# Reshaping a minibinder against a Bacillota phage tail protein

The target was a phage tail protein from Bacillota, possibly a single domain of it: MTIQKKMTAIALSLLVLGGTMASTFAYTYVSGTKYQTVTHKDIPAWGNTHYDTNYGSKKTMTSQIGTFKKTKGDAALGNFAELITSSKKSVTMAEGIPLNYAVLVSEHGCNKGTVYFTGVSSHGLEPSNTCDVTLKFSADDLL

The starting minibinder was: LDMELIKEVLELQSEAQAMAPRDHEFQRKLRKINRKYRGASSDEDLREIIEELKELIEEYRRERQ

Predicted structure:
């Protein structure tokens, strides 16, 4: 039997700095001074949330304001986005994200130097899975 | 739900979002209305939301002439 080296890839994700870095273990991140891009695939129906903890934004500002911009997605009832921790705990409310417009969101308890991730949800009355959403986001105020 | 009402909500949201992207007070008011939309469950809810979006847009335009 081959001993598989699990790599504990999560520990190596701490090497990401100043831009996108692909980690073989956990996640990549970019500085909050610019947008991170993530595609949320197969967003579930009925107001449920698709979470991503693979593409993060490292907060650089102390102000509790983040930024979302949906650049792709055609859900009939629209989408909502929230900032989350690596453990999928929300640090914003879920806010409406109209296509191609930046939205400022109020954060709660976000720390400078911490990497944050996103969740994207359907509307509570969306009866079928929505298609993909491409989201640009930052844990910082980019406006 | 009436899809024409939903389309009107989404169009008004986009119009409002484009008007004052750096006006934090306007954006705060818009977020409150958009949160009502997230919880909307009836055509009556949608009509109320449409009226609130129109009033926010009109208020902003009047102040800017």
């Amino acid at each position: 039997m081959t001993i598989q080296k699990k790599m504990t890839a999560i520990a190596l994700s701490l090497l990401v700095l100043g831009g996108t870095m692909a980690s073989t273990f956990a996640y990549t991140y970019v500085s909050g001074t610019k947008y991170q891009t993530v595609t949320h695939k197969d967003i579930p129906a009925w107001g449920n949330t698709h979470y991503d903890t693979n593409y993060g934004s490292k907060k650089t500002m102390t102000s509790q304001i983040g930024t979302f911009k949906k650049t792709k997605g055609d859900a009939a009832l629209g989408n909502f986005a929230e900032l989350i921790t690596s453990s999928k705990k929300s640090v914003t409310m879920a806010e409406g994200i109209p296509l191609n417009y930046a939205v400022l969101v109020s954060e709660h308890g976000c720390n400078k130097g911490t990497v944050y991730f996103t969740g994207v949800s359907s509307h509570g009355l969306e009866p079928s899975n929505t298609c993909d959403v491409t989201l640009k986001f930052s844990a910082d105020d980019l406006l | 739900l009436d899809m024409e009402l939903i389309k009107e909500v989404l169009e008004l949201q986009s119009e409002a979002q484009a008007m004052a992207p750096r006006d934090h007070e306007f954006q705060r008011k818009l977020r409150k209305i958009n949160r009502k939309y997230r919880g909307a469950s009836s055509d009556e809810d949608l009509r109320e939301i449409i009226e609130e979006l129109k009033e926010l847009i009109e208020e902003y335009r009047r102040e800017r002439q």

All structures and outcomes here were computed predictions, and none was measured in a laboratory.

## Binder helices 1 and 2 against the target's loops

The first variant combined S14Q, Q17Y and S41R, and predicted affinity increased. In binder helix 1, Gln14 took over the serine's contact with target Tyr101. Tyr17 lay against target Pro98, Tyr101 and Val103 as the glutamine had, but gave up a hydrogen bond to the target's Ala102 backbone. A broad ring may have suited this largely nonpolar patch, though no swap was tested alone. Binder loop position 41 still only grazed target Leu125, and binder Leu10 left target Leu77. With all three swaps, this became the current lead.

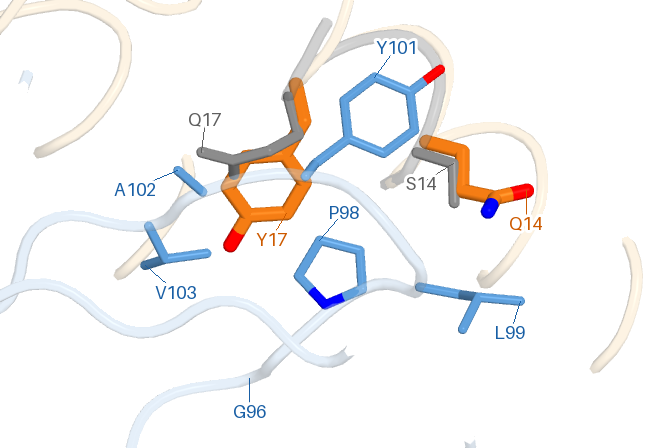
Q17Y and S14Q, with old side chains in gray, new ones in orange, and target residues including Pro98, Tyr101 and Val103 in blue. These views use one predicted model apiece and draw its polar contacts as dashes; a bond that most other predictions lack is treated as absent in the text.

Pairing Y17Q with Y37F decreased predicted affinity sharply, and the binder could no longer be placed reliably. In the current lead, Tyr37 of helix 2 had rested against target Leu77, Phe80 and His123 and hydrogen-bonded to the Leu77 backbone. Phenylalanine lacks the hydroxyl for that bond, while Y17Q removed the ring beside target Pro98, so the pair may have weakened two regions at once.

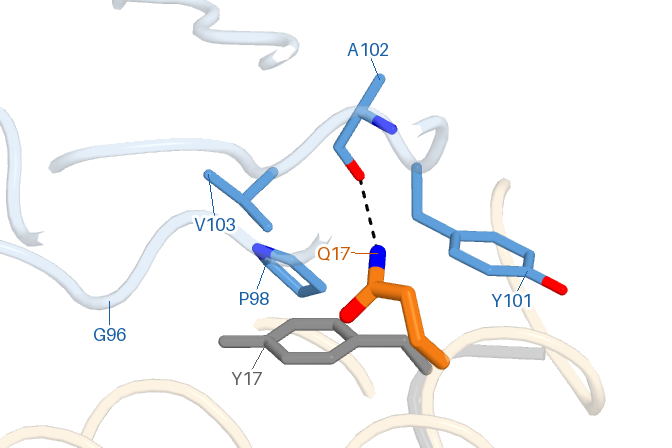
Y17Q beside target Pro98, Tyr101, Ala102 and Val103.

With Q14M, Y17F and R31K, predicted affinity decreased. Binder Met14 reached target Pro98 as well as Tyr101, whereas binder Phe17 lost touch with that tyrosine. In helix 2, Lys31 preserved the arginine's contact with target Glu95 and its hydrogen bond to the target's Leu104 backbone. Binder Leu10 regained target Leu77, but binder His24 left Leu104. Even fairly conservative swaps thus shifted packing elsewhere, and they were not kept.

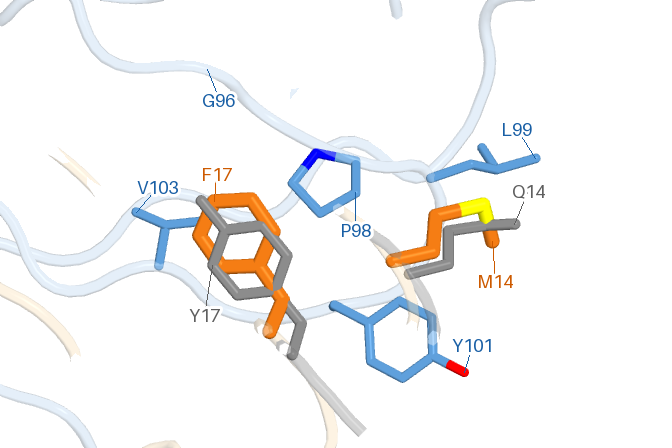
Y17F and Q14M near target Pro98, Tyr101 and Val103.

Next came L1V and Y37H, which brought a large decrease in predicted affinity. No dependable binding arrangement emerged. Binder Leu1 had touched target Leu125, and valine offered less reach. Histidine, smaller and more polar than tyrosine, probably filled the space by target Leu77 and Phe80 less well.

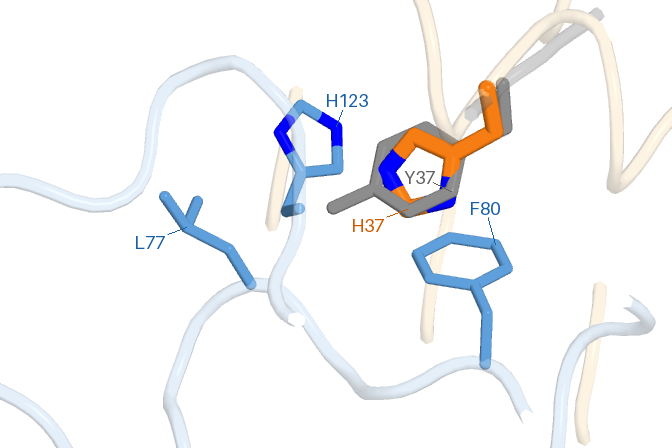
Y37H with target Leu77, Phe80 and His123.

A variant carrying Q14M and H24D showed greatly decreased predicted affinity. Binder Met14 again touched target Pro98 and Tyr101. In helix 2, His24 had leaned on target Leu104, but Asp24 found no lasting partner. A short, charged side chain is a poor match for leucine, which may explain why this variant fared worse than the earlier one with Met14, although their other swaps also differed.

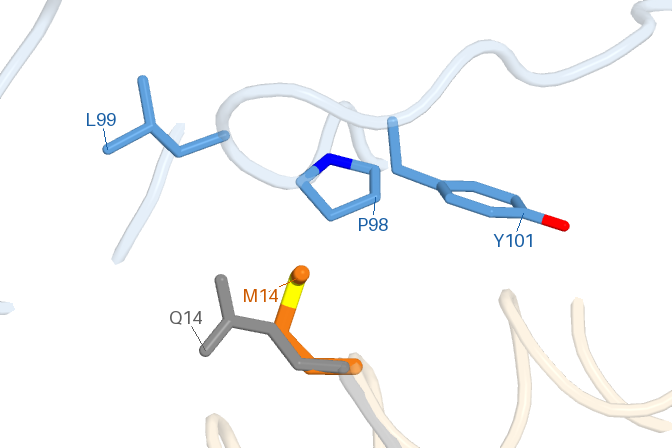
Q14M beside target Pro98, Leu99 and Tyr101.

When Q14I accompanied Y37F, predicted affinity decreased steeply. Binder Ile14 stayed against target Tyr101. Binder Phe37 retained the packing with target Leu77, Phe80 and His123 and the hydrogen bond from its own backbone to His123, but the bond to Leu77 disappeared. New contacts from binder His24 to target Asp141 and from binder Arg31 to target Leu104 did not compensate. This suggested a role for the tyrosine hydroxyl, without ruling out a cost from Ile14.

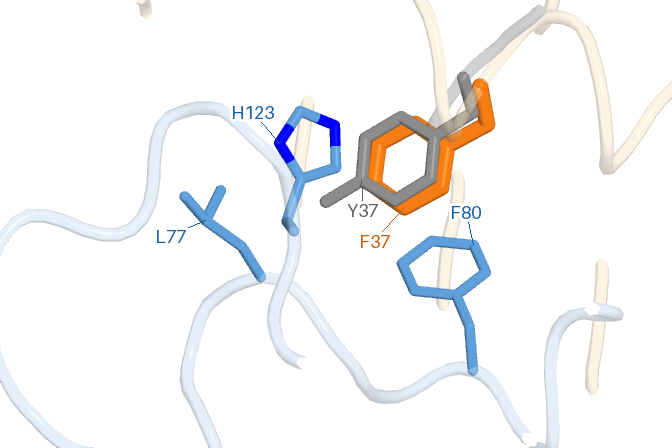
Y37F among target Leu77, Phe80 and His123.

Y17V and R35Y together caused a large decrease in predicted affinity. Binder Val17 touched the same target residues as the tyrosine, though with less surface to offer. In helix 2, Tyr35 remained against target Met93 but could not reproduce the arginine's salt bridge to target Glu95. Binder His24 also slipped off target Leu104. Both the reduced packing and the missing charge pair were plausible costs.

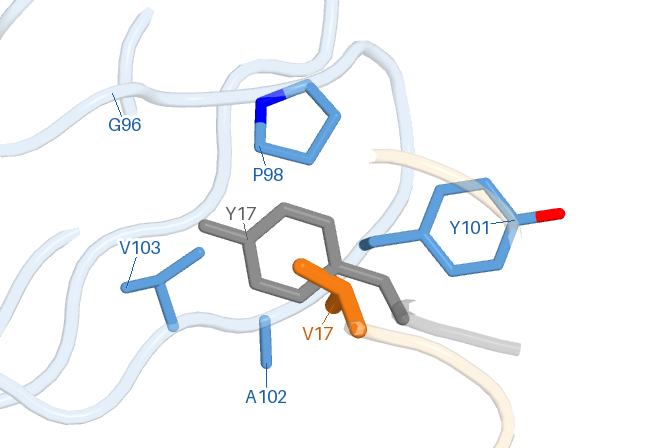
Y17V facing target Pro98, Tyr101 and Val103.

## Around target Gly96, Leu77 and the Leu104 strand

The swaps N34E and E51R increased predicted affinity. In helix 2, Asn34 had only brushed target Phe80, and Glu34 brushed both it and target Gly96. Position 51 in helix 3 had no persistent target contact before or after, so direct contacts did not explain the gain.

Elsewhere, binder Gln14 and Gln27 gained hydrogen bonds to the backbones of target Leu99 and Ala102, respectively. Binder Leu10 returned to target Leu77, while binder Arg38 lost its bond to target Ser121. The binder may have settled a little differently, and both swaps joined the current lead.

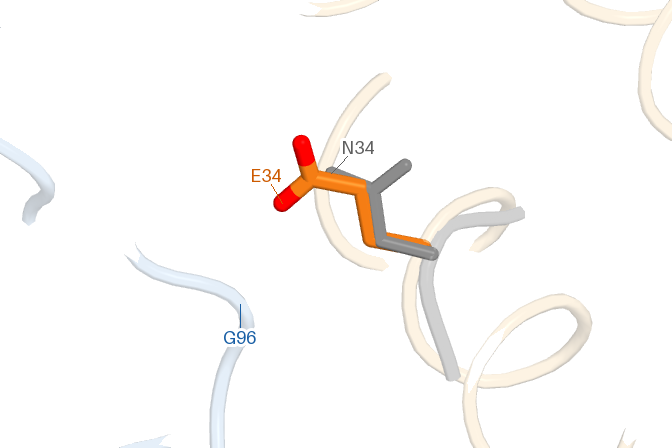
N34E near target Gly96.

Introducing I6W and Q27L decreased predicted affinity substantially. In helix 1, Trp6 extended beyond the isoleucine's partner, target Leu77, to His123 and Leu125. In helix 2, Leu27 lost the glutamine's hydrogen bonds to the target backbone at Ala102 and Leu104, making no stable contact in their place.

Binder Leu10 and Arg22 gained contacts, while binder His24 and Arg38 lost some. The wider reach did not rescue the variant, perhaps because tryptophan displaced the binder or because a leucine side chain cannot hydrogen-bond.

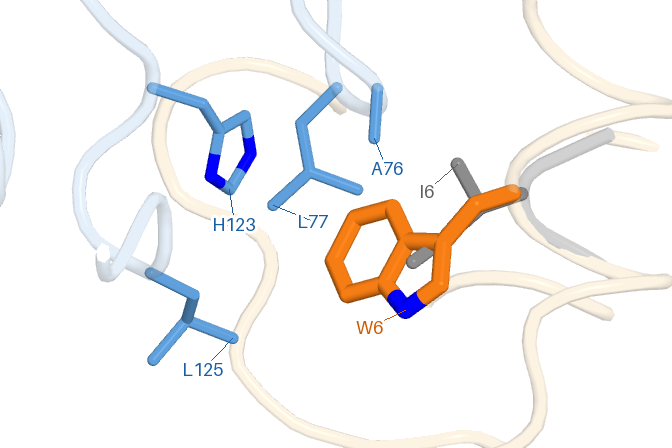
I6W beside target Ala76, Leu77, His123 and Leu125.

For L1P, R31F and E34L, the result was a large decrease in predicted affinity. Binder Pro1 still touched target Leu125, and binder Leu34 merely skimmed target Phe80. Binder Phe31 spread over target Glu95, Val103, Leu104 and Val105 but forfeited the arginine's hydrogen bond to the Leu104 backbone. The bonds to target Leu99 and Ala102 also vanished. Nonpolar contact seemed a poor substitute for these directional interactions.

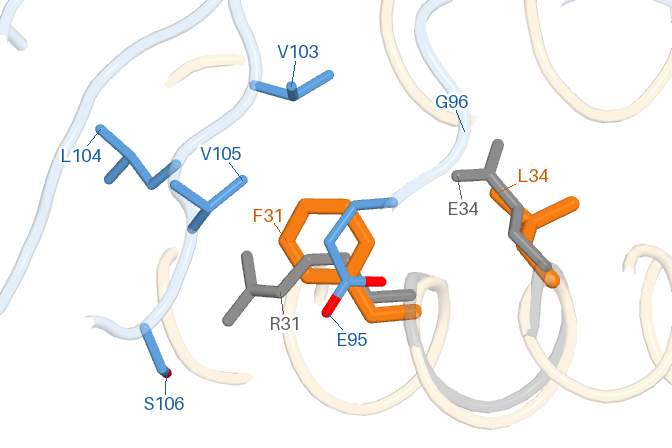
R31F and E34L with target Glu95, Gly96, Val103, Leu104 and Val105.

Combining I6W, A18L and H24F decreased predicted affinity markedly. Binder Trp6 again reached target His123 and Leu125, binder Leu18 kept the alanine's contact with target Tyr101, and binder Phe24 touched target Ile65 as well as Leu104.

Binder Tyr17 and Arg31 gained hydrogen bonds to the target's Gly96 backbone, and binder Arg22 paired with target Asp141. However, Tyr17 left Tyr101, and the bonds to target Leu99 and Ala102 were lost. The added bulk may have shifted the helices.

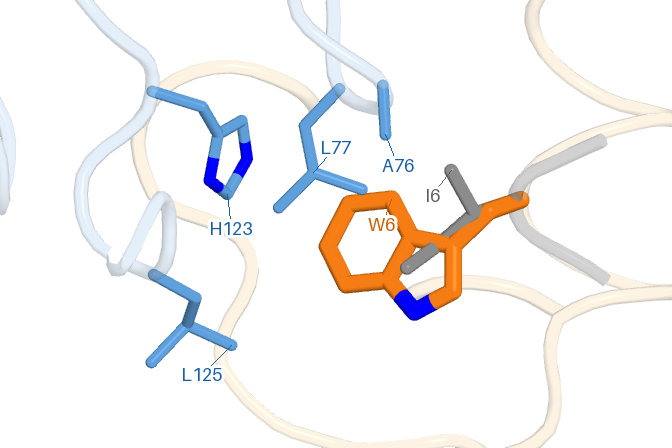
I6W alongside target Leu77, His123 and Leu125.

With H24F and Q27H, predicted affinity increased. Binder Phe24 spanned target Ile65 and Leu104, a hydrophobic pair suited to its ring. Binder His27 gave up the glutamine's bond to target Ala102, but kept the one to the target's Leu104 backbone and lay against Val103 and Leu104. Unlike leucine, it offered both a flat face and a hydrogen bond.

Binder Gln13 also met target Pro98, binder Arg22 met target Leu143, and binder Arg31 formed a salt bridge with target Glu95. Both swaps entered the current lead. The earlier decrease with H24F therefore probably reflected the swaps that accompanied it.

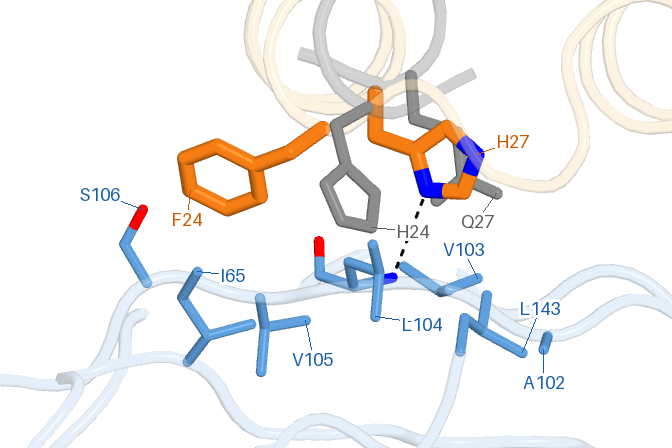
Q27H and H24F near target Ile65, Val103 and Leu104.

## The target's Leu77 and Glu95 loops

R22E with Y37E produced a steep decrease in predicted affinity, leaving the binder's position uncertain. Arg22, in a binder loop, had touched target Leu143 and hydrogen-bonded to its backbone. Glutamate reversed that residue's charge, and at binder position 37 it replaced a ring with a carboxylate beside nonpolar target Leu77 and Phe80. Either change could have been disruptive.

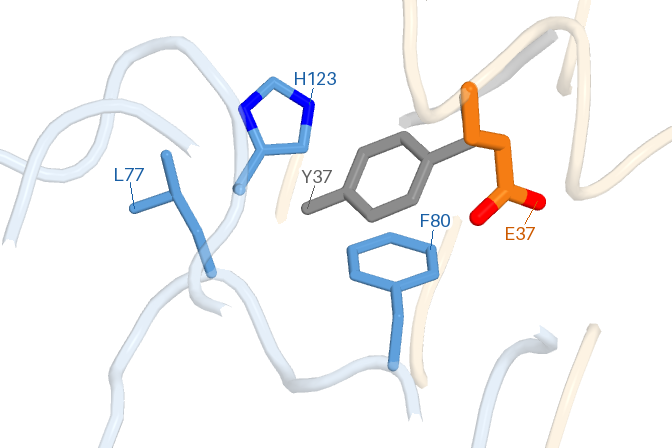
Y37E, with the variant overlaid on the earlier design's pose, beside target Leu77, Phe80 and His123.

After I6V and A20G, predicted affinity decreased greatly. Binder Val6 still touched target Leu77, and loop position 20 made no consistent target contact with either residue. Farther away, binder Gln13, Phe24 and His27 lost their contacts with target Pro98, Ile65 and Val103, respectively. A flexible glycine may have loosened the link between the helices, or the shorter valine may have changed how they sat.

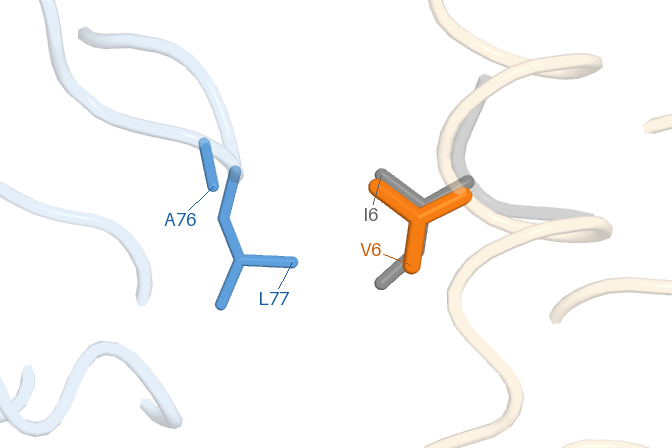
I6V next to target Ala76 and Leu77.

The pair L10Y and R35I sharply decreased predicted affinity, and the model settled on no convincing complex. In helix 1, Leu10 had rested on target Leu77, where tyrosine might have been too bulky. Binder Ile35, like Tyr35 before it, lacked the positive charge to pair with target Glu95.

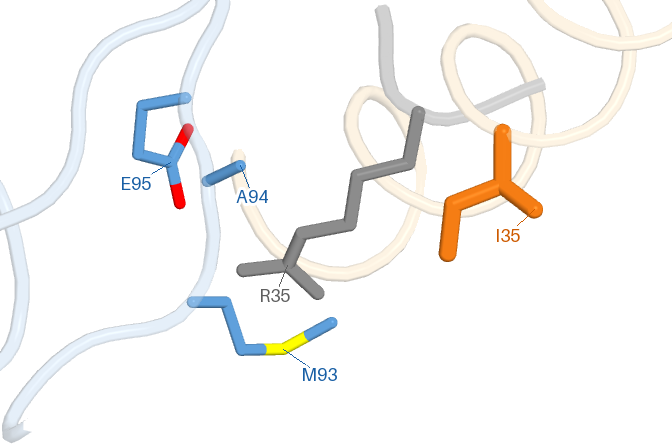
R35I by target Met93, Ala94 and Glu95.

Q14S and Y37H led to a large decrease in predicted affinity. Binder Ser14 maintained the contact with target Tyr101. Binder His37 held on to target His123, through packing and its own backbone hydrogen bond, but lost target Leu77 and Phe80 altogether. These losses suggested that histidine could not match the reach of tyrosine, and the current lead stayed unchanged.

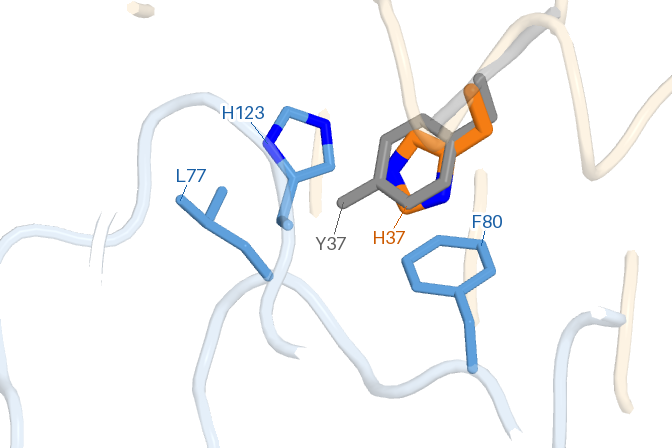
Y37H shown with target Leu77, Phe80 and His123.

## The whole interface

The best design carried S14Q, Q17Y, H24F, Q27H, N34E, S41R and E51R, with a confidently modelled interface and a large increase in predicted affinity over the start.

Its sequence was: LDMELIKEVLELQQEAYAMAPRDFEFHRKLRKIERKYRGARSDEDLREIIRELKELIEEYRRERQ

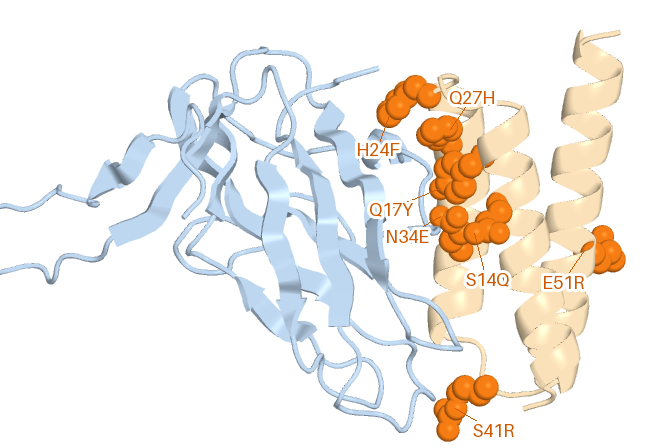
The final complex, with the target in pale blue, the binder in pale orange and side chains that differ from the start as orange spheres.

The predictions favored a binder that covered the target's nonpolar patches while hydrogen-bonding to its backbone. Binder Tyr37 did both around target Leu77, Phe80 and His123, and every variant that replaced it fared far worse. Rings were also favored at binder position 17, with tyrosine over target Pro98, Tyr101 and Val103, and at 24, with phenylalanine across target Ile65 and Leu104.

Along the target's Leu104 strand, the preferred binder residues were His27 and Arg31, each able to pack and hydrogen-bond. Binder Arg31 and Arg35 supplied positive charge for target Glu95. Medium-sized aliphatic residues, binder Ile6 and Leu10, suited target Leu77, and binder Gln14 was retained beside target Tyr101.

Because swaps always came in groups, these individual preferences remained inferences. Within that limit, the predictions favored avoiding tryptophan at binder position 6, glycine at 20, acidic residues at 22, 24 or 37, and any trade of the polar interactions at 27, 31, 35 or 37 for hydrophobic contact alone.